# Designing a minibinder for methanogenesis marker 17 protein

The target is methanogenesis marker 17 protein from a Thermoplasmata archaeon.

Target sequence: MRVVKLWDERSNFPLIPELVALAHSFKDKVGIVNARYGKRMVSSAVPLNMKEISKDLFVEIVDYDIPNNTMLYIGKIEPHEIVALDWIVMRAREDVNFMIHLVKEISISIDPFEEAKEVLGSIKSEGLFYEDERSTIILGKSLDDVKKFAER

Starting binder sequence: MEDEEDEDILREFEDLFEEFRENDTAEGRDALIDFLREHIAVIIRIAEEMPGESLWEYFRRRRRR

Modelled complex:
Amino acid sequence: MRVVKLWDERSNFPLIPELVALAHSFKDKVGIVNARYGKRMVSSAVPLNMKEISKDLFVEIVDYDIPNNTMLYIGKIEPHEIVALDWIVMRAREDVNFMIHLVKEISISIDPFEEAKEVLGSIKSEGLFYEDERSTIILGKSLDDVKKFAER
Amino acid sequence: MEDEEDEDILREFEDLFEEFRENDTAEGRDALIDFLREHIAVIIRIAEEMPGESLWEYFRRRRRR
């Protein structure tokens, strides 16, 4: 995946403290936290132990161009290719504002578009939970929705 | 290869960057981002010429030319 940094600036998304608290509730899990921010997606960028996610690790995804496998972002951390998958899923689900993406197995490389098609095909237009042997993806309209769903 | 349309787009982008710097507002930031997304093909073409460099650094270097 090609990445293009627009500029090196922290996200000003006001809910980052709440995203950090949400991430920490997943203890020893590895993953990414994402949120819709207007036409952008705020992301913790890289699969990490969720308890290690901090406010300094968030970037803003501006766009992902599927034909050229190119991601445009704002921030100090280069986003992992898994974030392209999360972008596609969130863009296809306009009803979703928050996502937790837990990684059970870190793959060497993925095709974000093909993986997103698999996720979206499984959950259709209304599903909020996806799980396979490699990952768990939790979607919600609000932070509370994701918190309650994740407890299941 | 340079395209006259690409040069016009890059020039407008430089102007939007300068406006954002002078008047750092949410509206200015969103306008710049909307323009970037509208012309992503141009951004991809120049990205091949700036490995390891941000777009901000690229446009600053262009202006000093």

All structures and binding effects described here are computed predictions; none has been measured.

## Round 1: position 55

Valine in place of Leu55 is predicted to leave binding where it is in the reference, meaning the best design so far (here, the starting binder). In binder helix 3, leucine rests against target Val4 and Leu6, and its backbone hydrogen-bonds to that of target Lys5. The shorter valine gives up Val4 but adds a backbone hydrogen bond to Leu6, perhaps an even trade. Leucine stays.

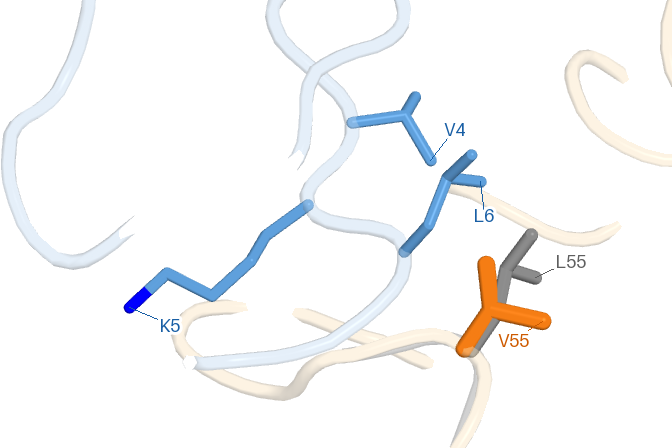
Valine (orange) in place of binder Leu55 (gray), with target Val4, Lys5 and Leu6 (blue). In every panel, a dashed line is a polar contact in that particular model; the text goes by what most predictions agree on, which may be fewer bonds.

## Round 2: position 56

With isoleucine in place of Trp56, the predicted association is on par with the reference. This helix 3 residue loses its contact with target Trp7 but keeps its backbone hydrogen bond to target Leu6. Elsewhere, binder Arg29 gains a salt bridge to target Glu60, while binder Leu55 leaves target Val4. The large ring seems dispensable, but the change is not kept.

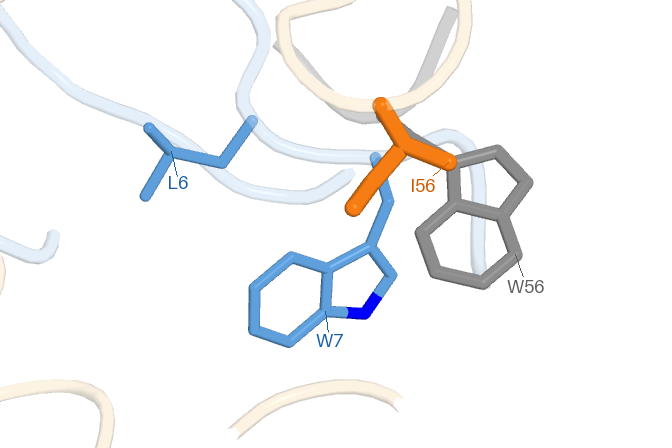
Isoleucine in place of binder Trp56, with target Leu6 and Trp7.

## Round 3: position 40

With methionine in place of Ile40, the binder is expected to hold on about as tightly as the reference. From helix 2, isoleucine meets target Asp65 and Leu72; flexible methionine reaches Asp63 too. Meanwhile, the salt bridge from binder Glu48 to target Arg2 disappears, as does the contact of binder Trp56 with target Trp7. Either hydrophobic residue appears to fit, and isoleucine remains.

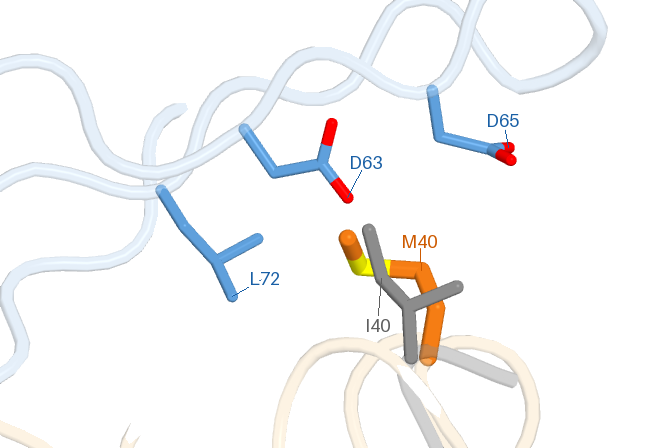
Methionine in place of binder Ile40, with target Asp63, Asp65 and Leu72.

## Round 4: position 54

Glutamate in place of Ser54 is predicted to make the binder less potent at binding than the reference. Serine lies in the loop before helix 3, against target Lys5. A negative charge beside lysine looks attractive, but this complex cannot be modelled reliably, so its contacts offer no explanation. Serine stays.

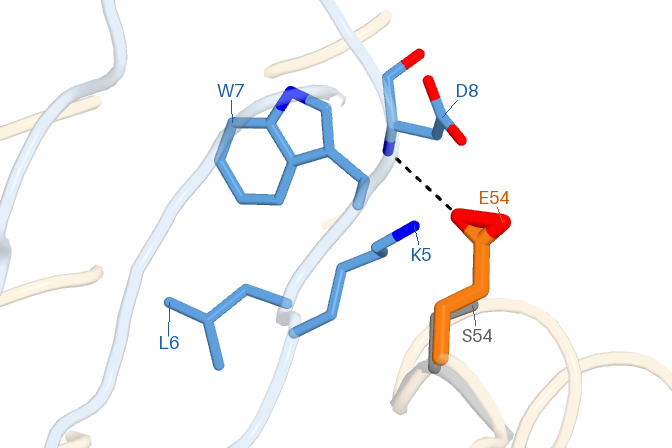
Glutamate in place of binder Ser54, with target Lys5, Leu6, Trp7 and Asp8.

## Round 5: position 33

Carrying leucine in place of Ile33, the binder is predicted to bind better than the reference. This helix 2 residue keeps its contacts with target Arg40 and Val62 and now reaches Trp7. Leucine branches farther from the backbone, which may suit both the helix and this nonpolar patch. Binder Arg37 also moves away from the like-charged target Arg91, although binder Glu48 loses its bridge to target Arg2. This design becomes the reference.

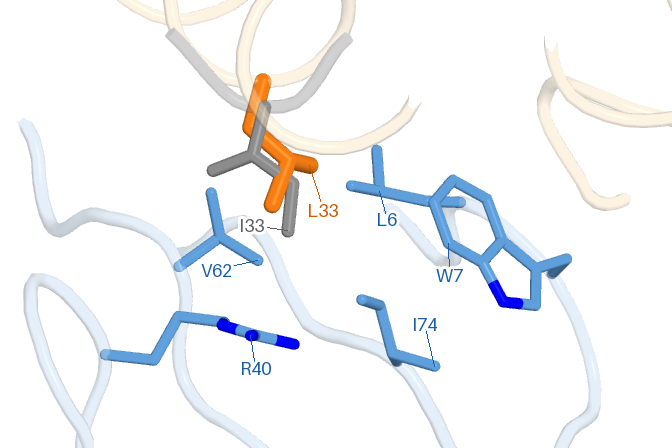
Leucine in place of binder Ile33, with target Leu6, Trp7, Arg40, Val62 and Ile74.

## Round 6: position 37

Phenylalanine in place of Arg37 shifts predicted binding unfavorably. From helix 2, arginine lies along target Lys39 and Asp63 and hydrogen-bonds to the backbone of target Val62. Phenylalanine only grazes Asp63. Its ring has no hydrogen-bond donor and probably suits this polar spot poorly, so arginine is retained.

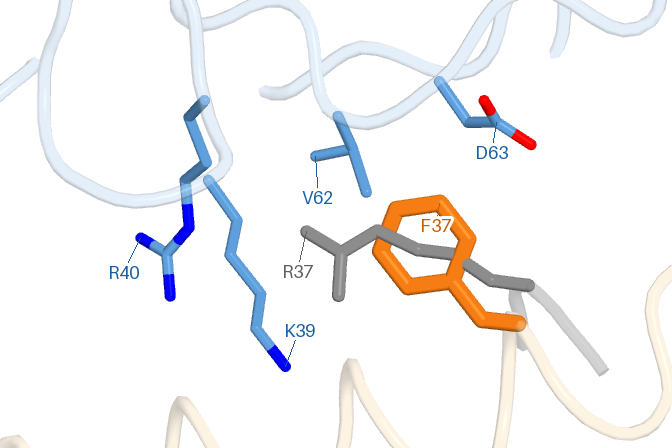
Phenylalanine in place of binder Arg37, with target Lys39, Arg40, Val62 and Asp63.

## Round 7: position 43

With arginine in place of Ile43, the computed association is strongly disfavored relative to the reference. Isoleucine, in helix 2, makes a hydrophobic contact with target Val4. The arginine variant has no trustworthy placement on the target, so we can only suspect that a long, charged side chain is hard to accommodate here. The change is dropped.

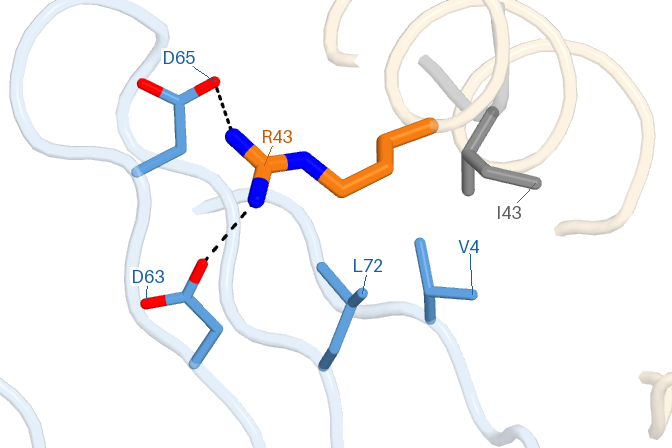
Arginine in place of binder Ile43, with target Val4, Asp63, Asp65 and Leu72.

## Round 8: position 21

With lysine in place of Arg21, the binder is expected to hold on more tightly than the reference. Arginine, in helix 1, only brushes target Trp7 and Glu9, and lysine makes no lasting contact at all. Binder Ile44 newly meets target Asp65, but the contacts do not really explain the gain. Lys21 is carried forward.

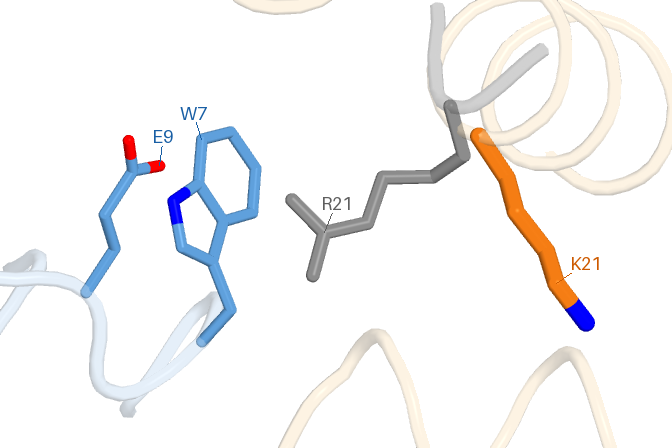
Lysine in place of binder Arg21, with target Trp7 and Glu9.

## Round 9: position 55

Valine in place of Leu55, now in the updated reference, is predicted to lower binding potency. As in round 1, valine trades target Val4 for a backbone hydrogen bond to Leu6. This time, binder Lys21 also takes over the salt bridge to target Glu9 from binder Arg29. The same local trade was neutral earlier, so its effect seems to depend on the rest of the binder. Leucine stays.

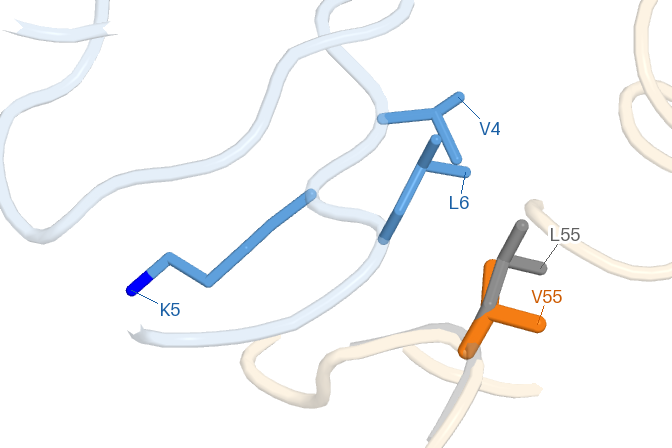
Valine in place of binder Leu55, with target Val4, Lys5 and Leu6.

## Round 10: position 33

Carrying serine in place of Leu33, the binder is predicted to bind worse than the reference. Leucine sits against target Arg40 and Val62, which the small, polar serine scarcely reaches. Nearby, binder Phe20 leaves target Trp7, and binder Lys21 again replaces Arg29 as the partner of target Glu9. Together with round 5, this suggests that the site needs well-shaped hydrophobic bulk. Leu33 is kept.

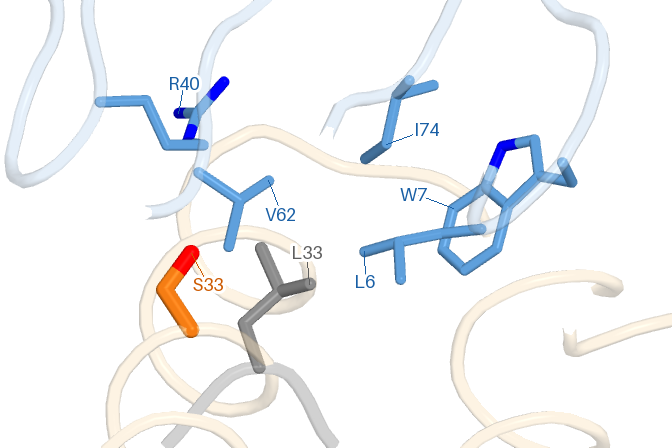
Serine in place of binder Leu33, with target Leu6, Trp7, Arg40, Val62 and Ile74.

## Round 11: position 54

Proline in place of Ser54 causes a large unfavorable shift in predicted binding. Both residues touch target Lys5. Elsewhere, the salt bridge from binder Arg29 to target Glu9 is lost, and one from binder Glu48 to target Arg2 forms. These contacts hardly account for so large a drop; proline's rigid ring may strain the loop just before the backbone hydrogen bonds to the target. Serine remains.

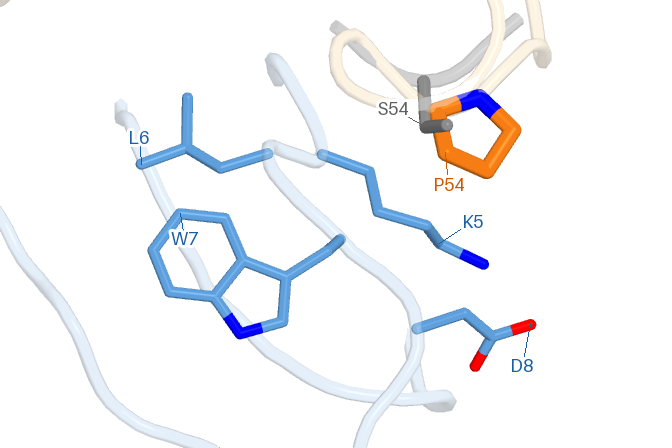
Proline in place of binder Ser54, with target Lys5, Leu6, Trp7 and Asp8.

## Round 12: position 55

With phenylalanine in place of Leu55, the modelled association is disfavored relative to the reference. The backbone bond to target Lys5 and the contact with Leu6 survive, but the contact with Val4 does not. Neither the smaller valine nor the larger phenylalanine improves on leucine, which suggests that shape matters as well as hydrophobicity. The reference stands.

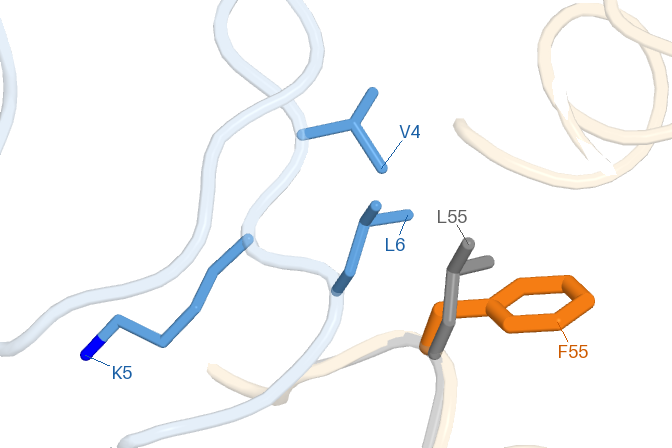
Phenylalanine in place of binder Leu55, with target Val4, Lys5 and Leu6.

## Round 13: position 34

With tyrosine in place of Asp34, the binder is expected to hold on more loosely than the reference. Aspartate, in helix 2, forms a salt bridge with target Lys39, whereas neutral tyrosine finds no stable partner. Binder Ile44 also leaves target Asp65. Losing the charge pair is the likeliest cause, and Asp34 stays.

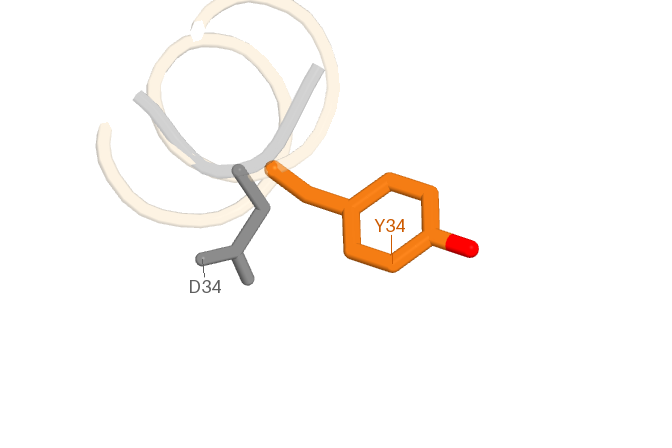
Tyrosine in place of binder Asp34, with the old binder overlaid on the new pose and no target residue near enough to draw.

## Round 14: position 30

Glutamate in place of Asp30 is predicted to make the binder more potent at binding than the reference. In the current reference, this helix 2 aspartate makes only marginal contact with target Arg40. Glutamate carries the same charge on a chain one carbon longer and forms a salt bridge. The extra reach plausibly explains the gain, and Glu30 joins the reference.

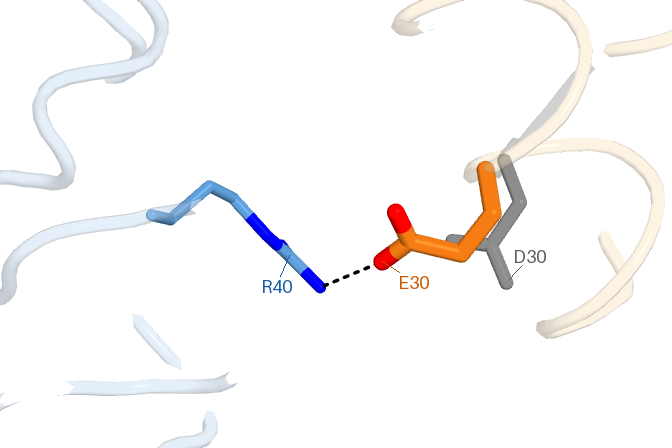
Glutamate in place of binder Asp30, with target Arg40.

## Round 15: position 54

Carrying proline in place of Ser54 alongside Glu30, the binder is predicted to bind far worse than the reference. Contact with target Lys5 persists, but binder Leu55 leaves target Val4, and binder Ile40 slides from target Asp63 to Asp65. The surrounding shifts differ from those of round 11 while the penalty recurs, which points to proline itself. It is not kept.

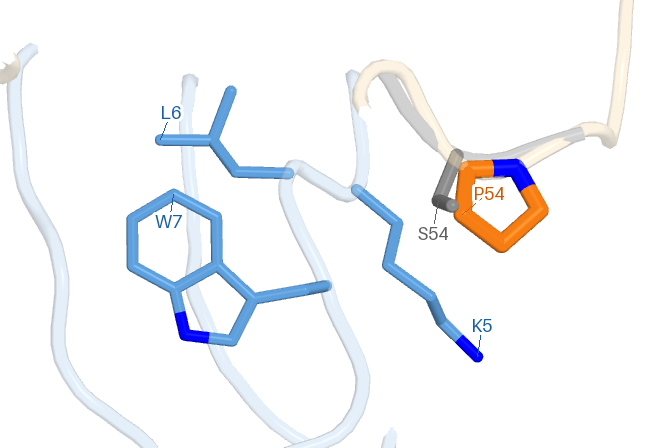
Proline in place of binder Ser54, with target Lys5, Leu6 and Trp7.

## Round 16: positions 36 and 56

Valine in place of Leu36, together with tyrosine in place of Trp56, shifts predicted binding favorably. In helix 2, valine keeps leucine's contact with target Leu6 but gives up Leu72. Tyrosine preserves the backbone hydrogen bond to Leu6. Around them, binder Leu33, Arg37 and Ile40 gain contact with target Trp7, Val62 and Asp65, respectively. Smaller side chains may let helix 2 settle more snugly, but neither change can be credited alone. Both are carried forward.

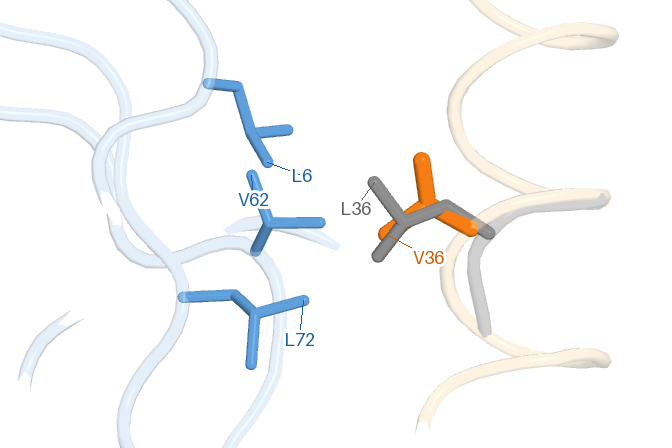
Valine in place of binder Leu36, with target Leu6, Val62 and Leu72.

## Round 17: position 17

With isoleucine in place of Phe17, the predicted association is disfavored relative to the reference. Phenylalanine extends from helix 1 to target Trp7, while isoleucine makes no consistent contact. Binder Leu55 also loses target Val4. An aromatic ring probably provides the reach and broad surface that suit tryptophan, and Phe17 stays.

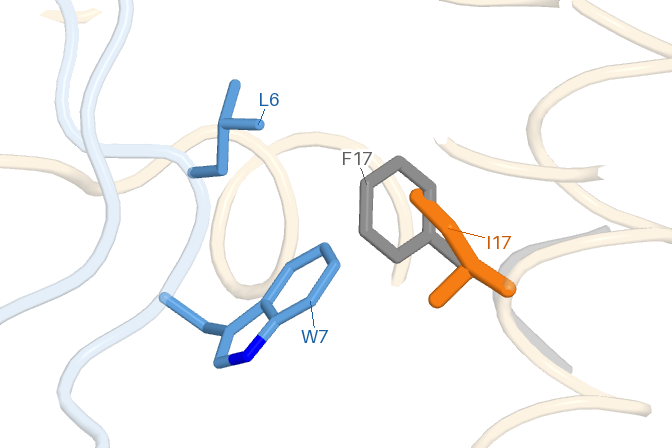
Isoleucine in place of binder Phe17, with target Leu6 and Trp7.

## Round 18: positions 32 and 43

With alanine in place of Leu32 and valine in place of Ile43, the binder is expected to hold on more loosely than the reference. Leu32, in helix 2, lies against target Trp7, which alanine's methyl group no longer engages. Valine at 43 meets target Leu72 instead of Val4. This round alone cannot apportion the loss, and neither change is kept.

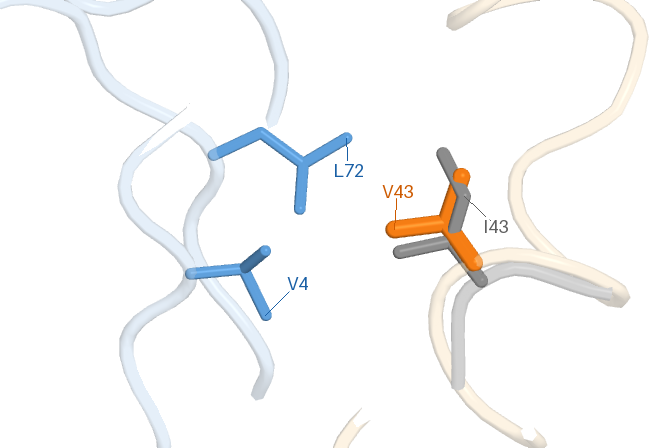
Valine in place of binder Ile43, with target Val4 and Leu72.

## Round 19: position 43

Valine in place of Ile43, on its own, is predicted to leave the binder about as potent at binding as the reference. Valine only skims target Val4 and Leu72, and binder Leu55 loses Val4. Possibly in compensation, binder Glu48 bridges to target Arg2 and binder Tyr56 meets target Trp7. Since valine alone is tolerated, the loss in round 18 probably stems from alanine at 32, alone or in combination. Ile43 remains.

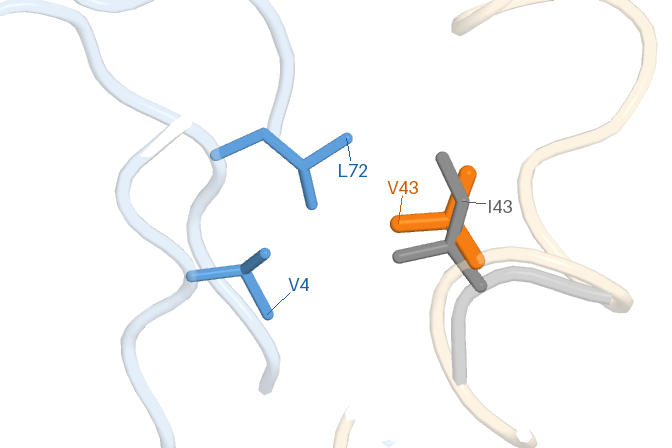
Valine in place of binder Ile43, with target Val4 and Leu72.

## The resulting design

The best design is the one from round 16, carrying Lys21, Glu30, Leu33, Val36 and Tyr56. It is predicted to bind far better than the starting binder, and its interface is modelled with confidence.

Final binder sequence: MEDEEDEDILREFEDLFEEFKENDTAEGREALLDFVREHIAVIIRIAEEMPGESLYEYFRRRRRR

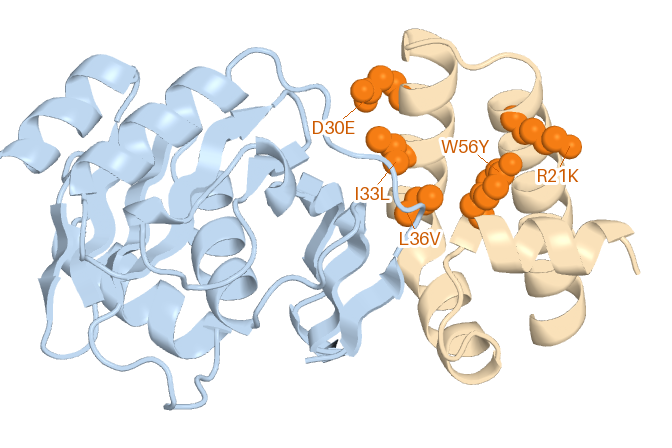
The final complex, with the target in pale blue, the binder in pale orange and the side chains that differ from the start as orange spheres.

## What this target wants from a binder

The predictions favor hydrophobic cover for target Trp7, supplied by binder Phe17, Phe20, Leu32 and Leu33. Position 17 does better with an aromatic ring, and leucine suits 32 and 33, the latter also meeting target Arg40, Val62 and Ile74. Binder positions 36, 40, 43 and 55 extend this nonpolar surface over target Val4, Leu6 and Leu72. Methionine is tolerated at 40 and valine at 43, while leucine is the safest choice at 55. Valine at 36 is favored together with tyrosine at 56, a position whose backbone hydrogen bond to target Leu6 survives every side chain tried.

Among polar contacts, the predictions favor acidic residues facing the target's basic ones: binder Glu30 opposite Arg40 and binder Asp34 opposite Lys39. They also favor arginine at 37, which hydrogen-bonds to the backbone of target Val62, and lysine at 21, for reasons that remain unclear.

They disfavor proline at 54 and arginine at 43 most strongly. Also best avoided are glutamate at 54, the aromatic replacements tried at 34, 37 and 55, and trimming the hydrophobic side chains that surround target Trp7 from positions 17, 33 and probably 32.